Mutating an antibody Fv against a plasmid stabilization protein

The target is a plasmid stabilization protein from Leptospiraceae: MKSSELHTEAEEDVIQTVEFYENCRSGLGELFFTCYVRARSLIEQFPDGAPRYSYNPNIRRISIEDFLYSIYYSSLEDKIFILAVIHDSRRPGFWLERLKPL

The starting Fv, numbered sequentially along each chain, is: VH: QITLKESGPTLVKPTQTLTLTCTVSGFSVSSYLVHWIRQPPGKALEWLGVIWRSGSTNYNAAFMSRLTITKDNSKNQVVLTMNNMDPVDTATYYCARQRLLRIGLDYWGQGTLVTVSS VL: DIQMTQSPSSLSASVGDRVTITCKASQDIYKALAWYQQKPGKAPKLLIYDASKRFTGVPDRFSGSGYGTDFTFTISSLQPEDIATYFCQQALQSPRTFGQGTKLEIK

Predicted complex (target, then binder):
């Protein structure tokens, strides 16, 4: 089992989504967060289990159950790096610039 | 320095409404979640509810019929209102801060003991 | 509601001892668990968040571990100032729920 870390923009993706749903209906943001945490835990348990992303084979994509969102991540040697948490209708690949290394 | 401080009456008669104010410093209530928690003497902590950055609220179902949490971003205050107080509601009441997406209440107020008796 | 069950409810140990407290969730909470220290007459203080991460300023002797339903809090070498009640909290979903606490005393 690998630990995971979020890109700062991926953290902001989650924050904005949770707040969006909570503003829609009390409790809906919490439900999204719960589904996100479940998907993140599957990534940590099975880092290589999710399909490779067609736009970059070094990236994997897992769906957040019950929501139309996906987690995009890289499985590195010692850790998982979560790059984006994005609605499935968003333009593919706009977040790939987040891969730029330091 | 991050602080939270609960203020309000320390003695309330049965059936009366309790109003507690949490005044915060060192952060903005517009940027963090604020929770209310109580602890009856010698007993476990009980979560009452949370107010989100947007002002949306979630309440513990056991209390939601008589509980209201509101906030005033300009005064940096969060207000707990609890109707129809009963002696079993005697407890120390705390407000506490949560950073969104982090598990845990990172800063707590000192608490205020509210006694409900005639 | 997710119930949090701590064990033991009280514990007596000597300075320098390794102390272990457990917390069990009634359903999977992944890593959504925090540990707190509460001294008599004082507000709780956050020690551990995300099951295993020490909060700012928390000494290295405090640690947490676990995933899913079974969680452990450890003090590697008990100090006199560690006399307190310790409790866990799940923060996955509403209502947030707390363990009943473990009262720690020094022999």
């Amino acid at each position: 089992m690998k630990s995971s870390e979020l890109h700062t923009e991926a953290e902001e993706d989650v924050i904005q989504t949770v707040e969006f749903y909570e503003n829609c209906r009390s409790g809906l943001g919490e439900l999204f967060f719960t589904c996100y945490v479940r998907a993140r835990s599957l990534i940590e348990q099975f880092p290589d289990g999710a399909p490779r992303y067609s736009y970059n084979p070094n990236i994997r994509r897992i769906s957040i159950e019950d929501f139309l969102y996906s987690i995009y991540y890289s499985s590195l040697e010692d850790k998982i790096f979560i790059l984006a948490v994005i609605h499935d209708s968003r333009r593919p690949g706009f977040w790939l610039e987040r891969l730029k290394p330091l | 320095q991050i602080t939270l401080k609960e203020s309000g009456p320390t003695l309330v008669k049965p059936t009366q409404t309790l109003t507690l104010t949490c005044t915060v410093s060192g952060f903005s209530v517009s940027s963090y979640l604020v929770h209310w928690i109580r602890q009856p003497p010698g007993k476990a902590l009980e979560w009452l509810g949370v107010i989100w950055r947007s002002g949306s609220t979630n309440y513990n179902a056991a209390f939601m019929s008589r509980l209201t949490i509101t906030k005033d971003n300009s005064k940096n205050q969060v207000v707990l209102t609890m109707n129809n107080m009963d002696p079993v509601d005697t407890a120390t009441y705390y407000c506490a801060r949560q950073r969104l997406l982090r598990i845990g209440l990172d800063y707590w107020g000192q608490g205020t003991l509210v006694t409900v008796s005639s | 509601d997710i119930q949090m069950t701590q064990s033991p409810s009280s514990l007596s140990a000597s300075v320098g001892d390794r102390v272990t407290i457990t917390c069990k969730a009634s359903q999977d909470i992944y890593k959504a668990l925090a540990w707190y220290q509460q001294k008599p007459g004082k507000a709780p203080k956050l020690l551990i968040y995300d099951a295993s991460k020490r909060f700012t300023g928390v000494p290295d002797r405090f640690s947490g571990s676990g995933y899913g339903t079974d969680f452990t809090f450890t003090i590697s070498s008990l100090q006199p100032e560690d006399i307190a009640t310790y409790f866990c909290q799940q923060a996955l979903q509403s209502p947030r729920t707390f363990g009943q606490g473990t009262k720690l005393e020094i022999k």

All structures and binding changes described here are computational predictions, not experimental observations.

The first design combines heavy-chain R53H with light-chain L92M. The original arginine forms a salt bridge with target E19, and the leucine rests against target T34 and V37. Introducing the pair greatly decreases predicted affinity, so the starting Fv remains the working design. The mutant cannot be placed reliably on the target, leaving no contacts to explain the result.

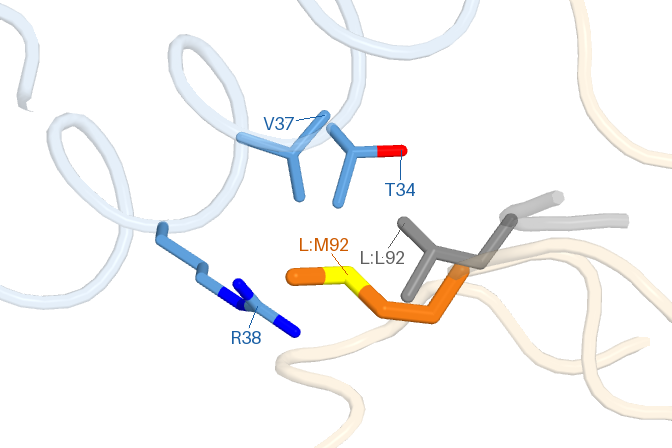
Light-chain L92M beside target T34, V37 and R38, with the old side chain gray, the new one orange and target residues blue. Each close-up shows one of several predicted models, with close polar atoms joined by dashes; some don't hold up in repeat predictions, and the text doesn't count them.

The next design makes heavy-chain S56Y and L101Y. The serine only grazes target E22 and N23, while the leucine nestles among target E11, V14, I15 and F33. With these mutations, the Fv ends up binding worse in the model, and neither is kept. Heavy-chain Y56 lies against target E22, but heavy-chain Y101 contacts only target E11. Giving up a largely hydrophobic patch is a likely cost.

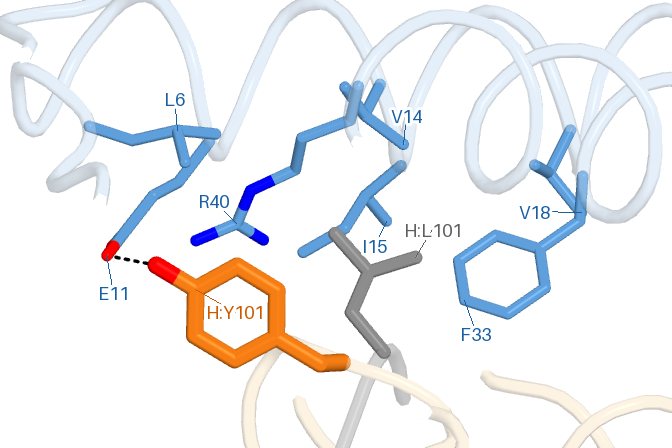
Heavy-chain L101Y with target E11, V14, I15 and F33.

Heavy-chain S56V and N58R replace the same serine and an asparagine that hydrogen-bonds to target E22 and S26. In this model, they appear to leave the Fv better at binding, and both enter the working design. The valine packs against target E22 and N23, while the arginine keeps the S26 bond and forms salt bridges with target E22 and E30. Closer packing and complementary charge may each contribute.

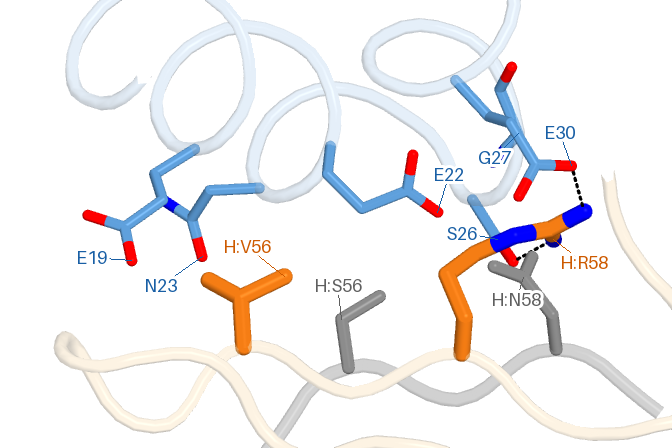
Heavy-chain N58R and S56V with target E22, N23, S26 and E30.

Heavy-chain R58Y exchanges that bridging arginine, and light-chain Q93I replaces a glutamine lying against target E30. Introducing them decreases predicted affinity, and the working design stands. The tyrosine hydrogen-bonds to target E22 and the E30 backbone, while the isoleucine makes little contact. Neutral bonds may be a poor substitute for salt bridges on this acidic surface.

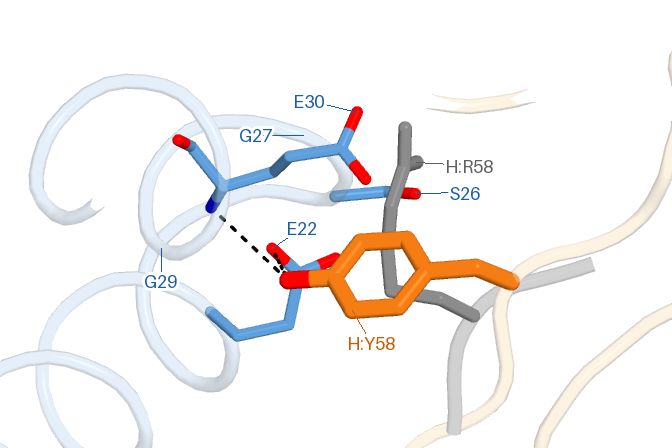
Heavy-chain R58Y with target E22, S26 and E30.

Heavy-chain L100I alters a leucine that brushes target E11 and I15, and light-chain S94N alters a serine that bonds to target E30 through both backbone and side chain. Here the Fv ends up with far worse predicted binding, and both are discarded. The isoleucine meets target I15 and V18, and the asparagine keeps one E30 bond. Heavy-chain R53, however, loses contacts with target E12, I15 and E19, suggesting that the new packing comes at a neighbor's expense.

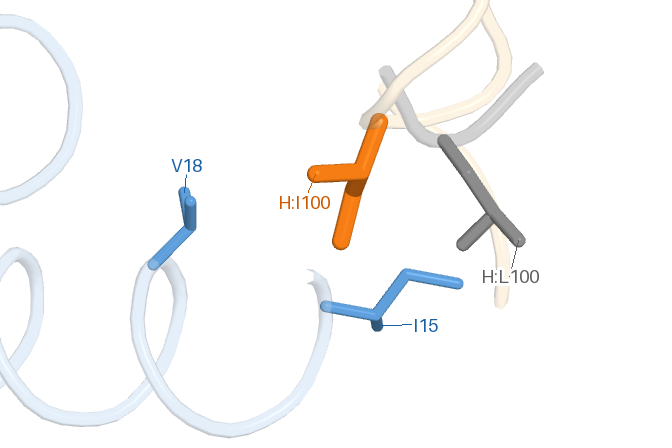
Heavy-chain L100I with target I15 and V18, the old binder superimposed on the new pose.

Heavy-chain W52V removes a ring that covers target V18 and E19, while light-chain S94H again replaces the serine bonded to target E30. The model indicates much poorer binding, so neither is retained. The histidine preserves the backbone bond, but the valine scarcely reaches target E19, and nearby heavy-chain residues lose contacts. Valine is probably too small to fill the ring's space.

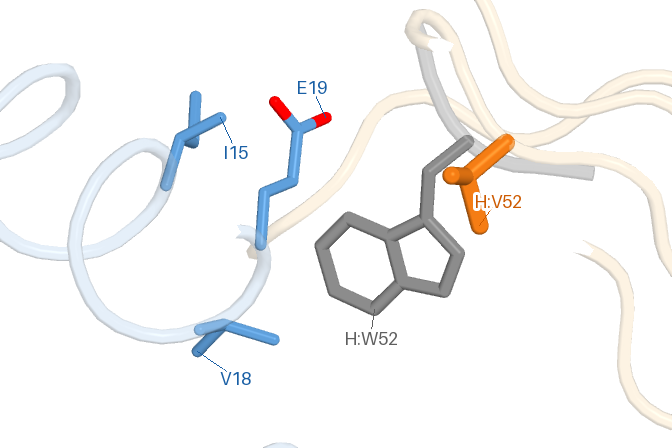
Heavy-chain W52V with target I15, V18 and E19.

Heavy-chain R58H and I103E replace the arginine bridging target E22 and E30 and an isoleucine with no lasting target contact. Introducing them lowers computed affinity, and both are dropped. The histidine touches both glutamates without forming salt bridges, and heavy-chain E103 finds no partner. Both mutations make the Fv more negative, which may suit this acidic region poorly.

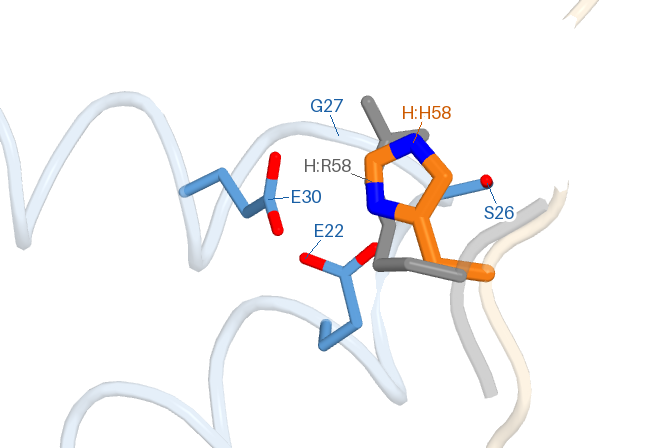
Heavy-chain R58H with target E22, S26 and E30.

Light-chain Q93S and R96Y both concern target E30, which packs against the glutamine and forms a salt bridge with the arginine. With this pair, the Fv ends up binding better in the prediction, and both join the working design. The serine only skims target E30, and the tyrosine hydrogen-bonds to it. Since heavy-chain R58 already pairs with that glutamate, a second arginine may be unnecessary, although the contacts alone do not explain the gain.

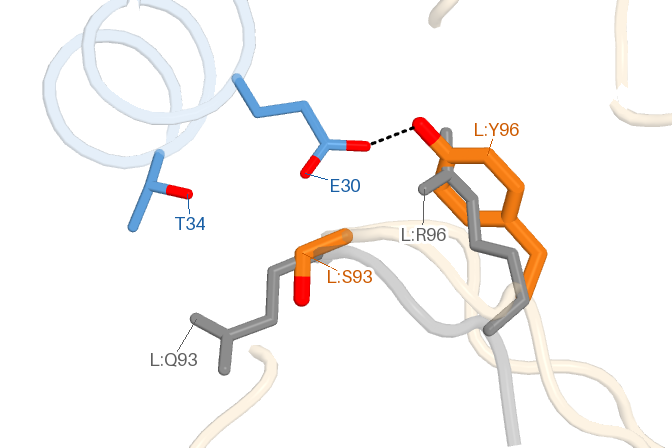
Light-chain Q93S and R96Y with target E30 and T34.

Heavy-chain L100F enlarges a leucine now touching target E11, and light-chain Y96L removes the tyrosine bonded to target E30. In this model, the Fv appears far worse at binding, and the working design is unchanged. The phenylalanine contacts target E11, V14 and I15, but light-chain L96 has no stable partner. Salt bridges from heavy-chain R102 to target E11 and light-chain K53 to target E5 also disappear. These polar losses may outweigh the added packing, even though heavy-chain R99 picks up target E11.

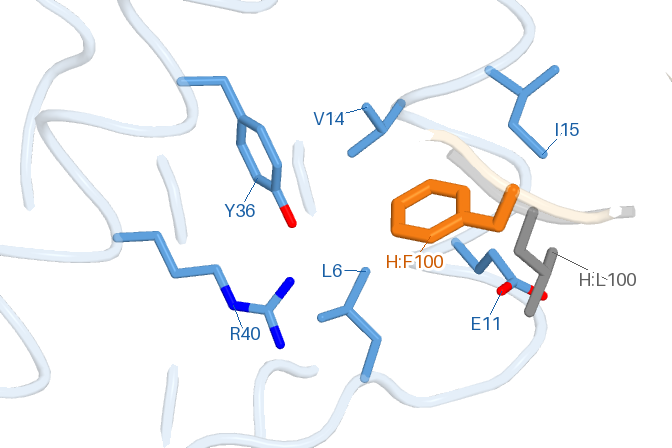
Heavy-chain L100F with target E11, V14 and I15.

Next come heavy-chain R102K and light-chain D50Q. The arginine pairs with target E11 and lies against the like-charged target R40, which pairs with the aspartate. Introducing these mutations decreases predicted affinity, and neither is kept. Neither new side chain holds a steady contact, suggesting that this charge network depends on shape as well as sign, or on both partners being present.

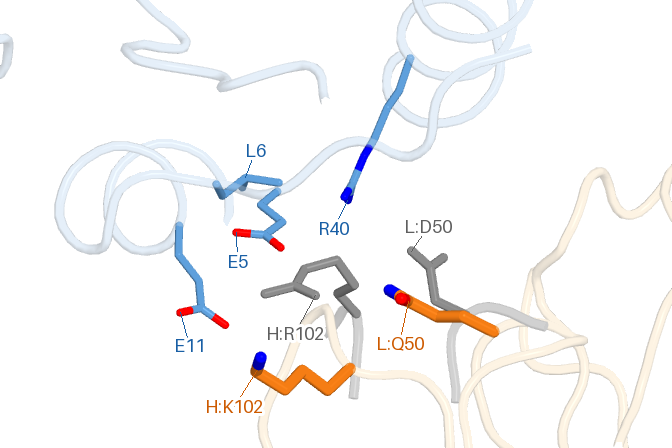
Heavy-chain R102K and light-chain D50Q with target E5, L6, E11 and R40.

Heavy-chain S54K and light-chain S94Y replace two serines, the first bonded through its backbone to target E19 and the second bonded twice to target E30. The Fv ends up with about the same predicted binding, so the working design stays. The lysine keeps the backbone bond and adds packing against target E19, while the tyrosine nearly loses target E30. A gain and a loss may cancel.

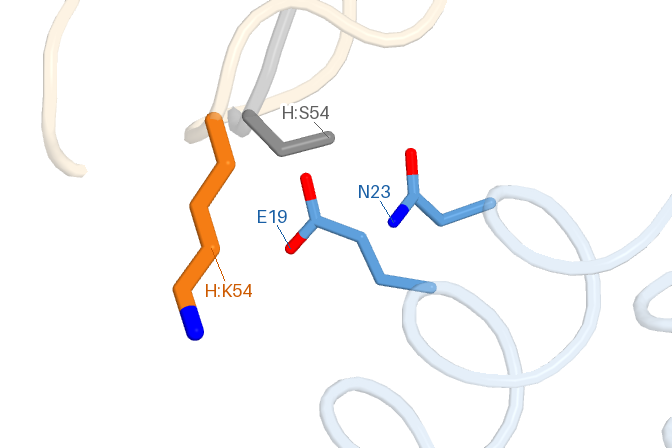
Heavy-chain S54K with target E19 and N23.

Heavy-chain R53Q removes an arginine that bridges target E12 and E19 and leans on target I15, while light-chain S94K replaces the serine at target E30. In this model, they appear to leave the Fv much worse at binding, and both are rejected. The lysine retains only the backbone bond, and the glutamine hardly engages the target. Losing a positive charge between two glutamates is a plausible cause, consistent with the design containing heavy-chain R53H.

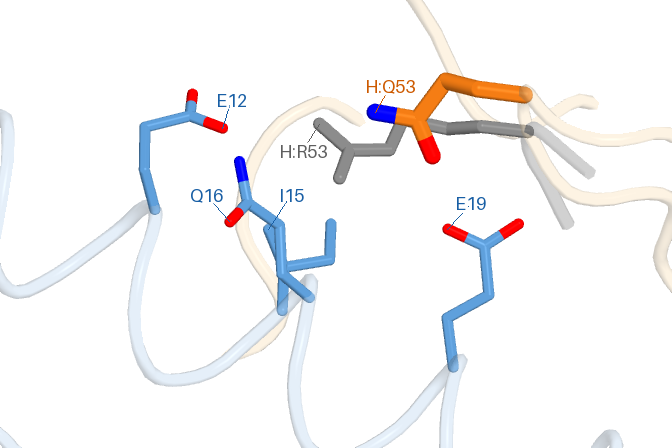
Heavy-chain R53Q with target E12, I15 and E19.

Light-chain Y30L and S93K change a tyrosine spanning target V37, R38 and S41 and a serine at the edge of target E30. Introducing them reduces modelled affinity, and neither is carried forward. The lysine packs against target E30, but the leucine misses target S41, and light-chain Y67 loses target M1. The broad ring probably covers this stretch of helix better.

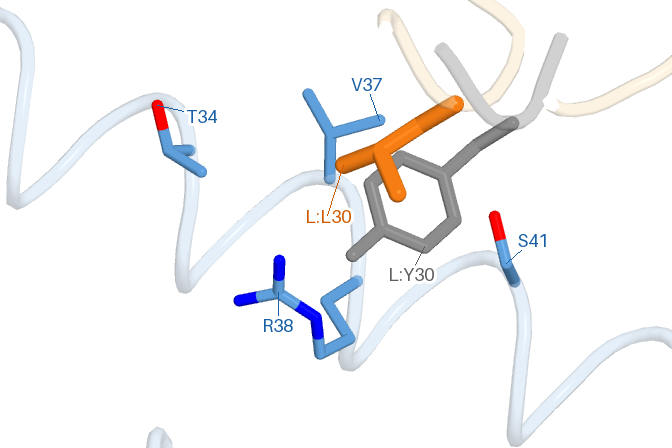
Light-chain Y30L with target V37, R38 and S41.

Heavy-chain R58N and light-chain Y96R restore two starting residues, replacing the arginine at target E22 and E30 and the tyrosine bonded to E30. The Fv is predicted to end up binding about as well as before, and the working design stands. The asparagine hydrogen-bonds to target E22, and light-chain R96 takes over the salt bridge to target E30. One arginine from either chain seems sufficient. This design differs from the start only by heavy-chain S56V and light-chain Q93S, implying that one or both matter to the earlier gains.

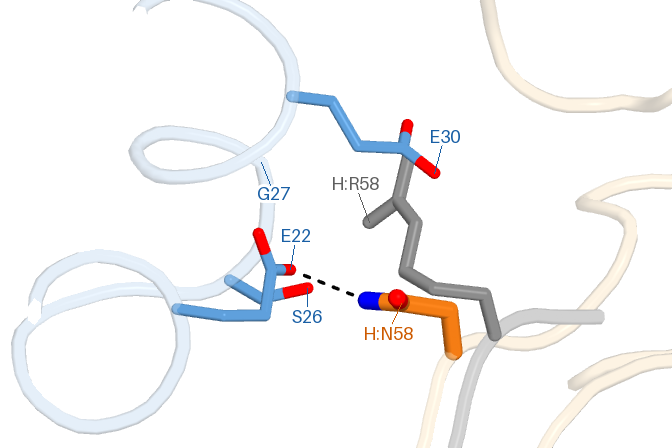
Heavy-chain R58N with target E22, S26 and E30.

Light-chain D50W and L92V replace the aspartate paired with target R40 and a leucine touching target V37. In this model, binding appears worse, and both are set aside. The tryptophan spreads across target V37, R40 and E44, and the valine backbone bonds to target T34. However, the salt bridges to target R40, E11 and E5 vanish, so the extra surface probably fails to repay the disrupted charge network.

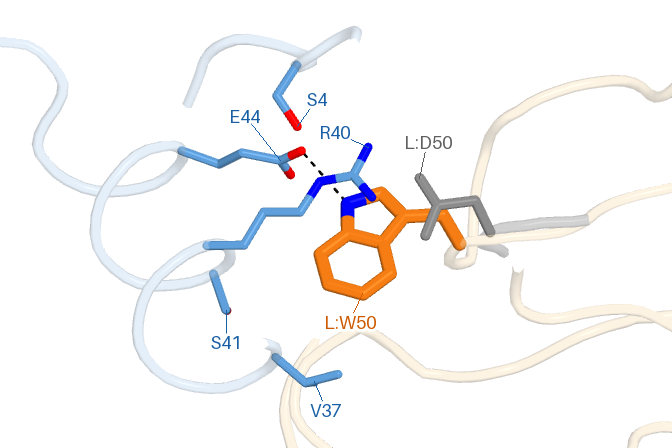
Light-chain D50W with target V37, R40 and E44.

Heavy-chain W52Y and L100N replace the tryptophan over target V18 and E19 and the leucine beside target E11. Introducing them increases predicted affinity, and both enter the working design. The new residues keep the same partners, while heavy-chain R102 gains a hydrogen bond to the backbone of target S4 and heavy-chain S54 loses its bond to target E19. Tyrosine preserves an aromatic face, and polar asparagine may suit a neighboring glutamate better than leucine does, but their contributions cannot be separated.

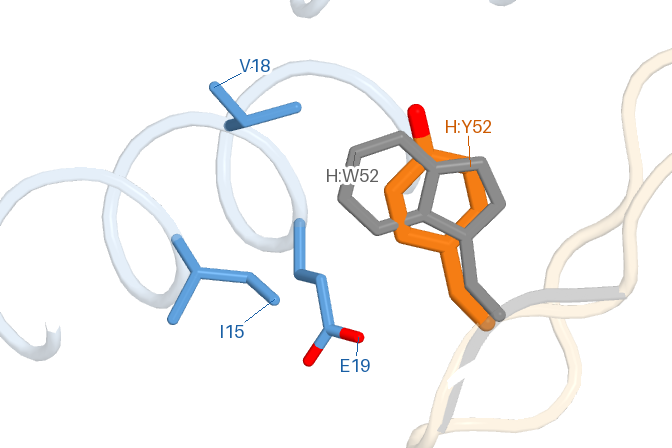
Heavy-chain W52Y with target I15, V18 and E19.

This last design is the best overall and is predicted to bind far better than the start. It carries heavy-chain W52Y, S56V, N58R and L100N with light-chain Q93S and R96Y: VH: QITLKESGPTLVKPTQTLTLTCTVSGFSVSSYLVHWIRQPPGKALEWLGVIYRSGVTRYNAAFMSRLTITKDNSKNQVVLTMNNMDPVDTATYYCARQRNLRIGLDYWGQGTLVTVSS VL: DIQMTQSPSSLSASVGDRVTITCKASQDIYKALAWYQQKPGKAPKLLIYDASKRFTGVPDRFSGSGYGTDFTFTISSLQPEDIATYFCQQALSSPYTFGQGTKLEIK

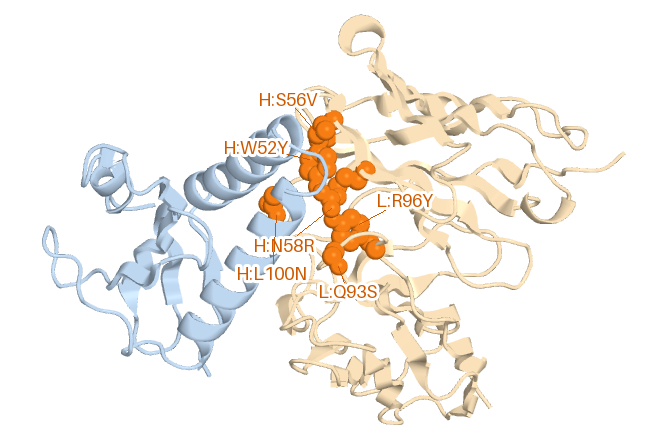
The final complex, with the target pale blue, the Fv pale orange and side chains that differ from the start as orange spheres.

The predictions favor a binder that meets this target's acidic helices with well-placed arginines: heavy-chain R53 between target E12 and E19, and one at target E30, from either heavy-chain 58 (with light-chain Y96 alongside) or light-chain 96. For packing, they favor an aromatic ring at heavy-chain 52 over target V18 and E19, leucine at heavy-chain 101 against target I15, V18 and F33, and tyrosine at light-chain 30 across target V37, R38 and S41. Compact residues suit the surrounding positions: valine at heavy-chain 56, asparagine at heavy-chain 100 and serine at light-chain 93 and 94. The charged group of light-chain D50, light-chain K53 and heavy-chain R102 is best preserved around target R40 and the N-terminal strand.

Because the mutations come in pairs, these preferences remain inferences. The predictions disfavor replacing the aromatic anchors with aliphatic residues, placing isoleucine or phenylalanine at heavy-chain 100, and trading salt bridges for bulk.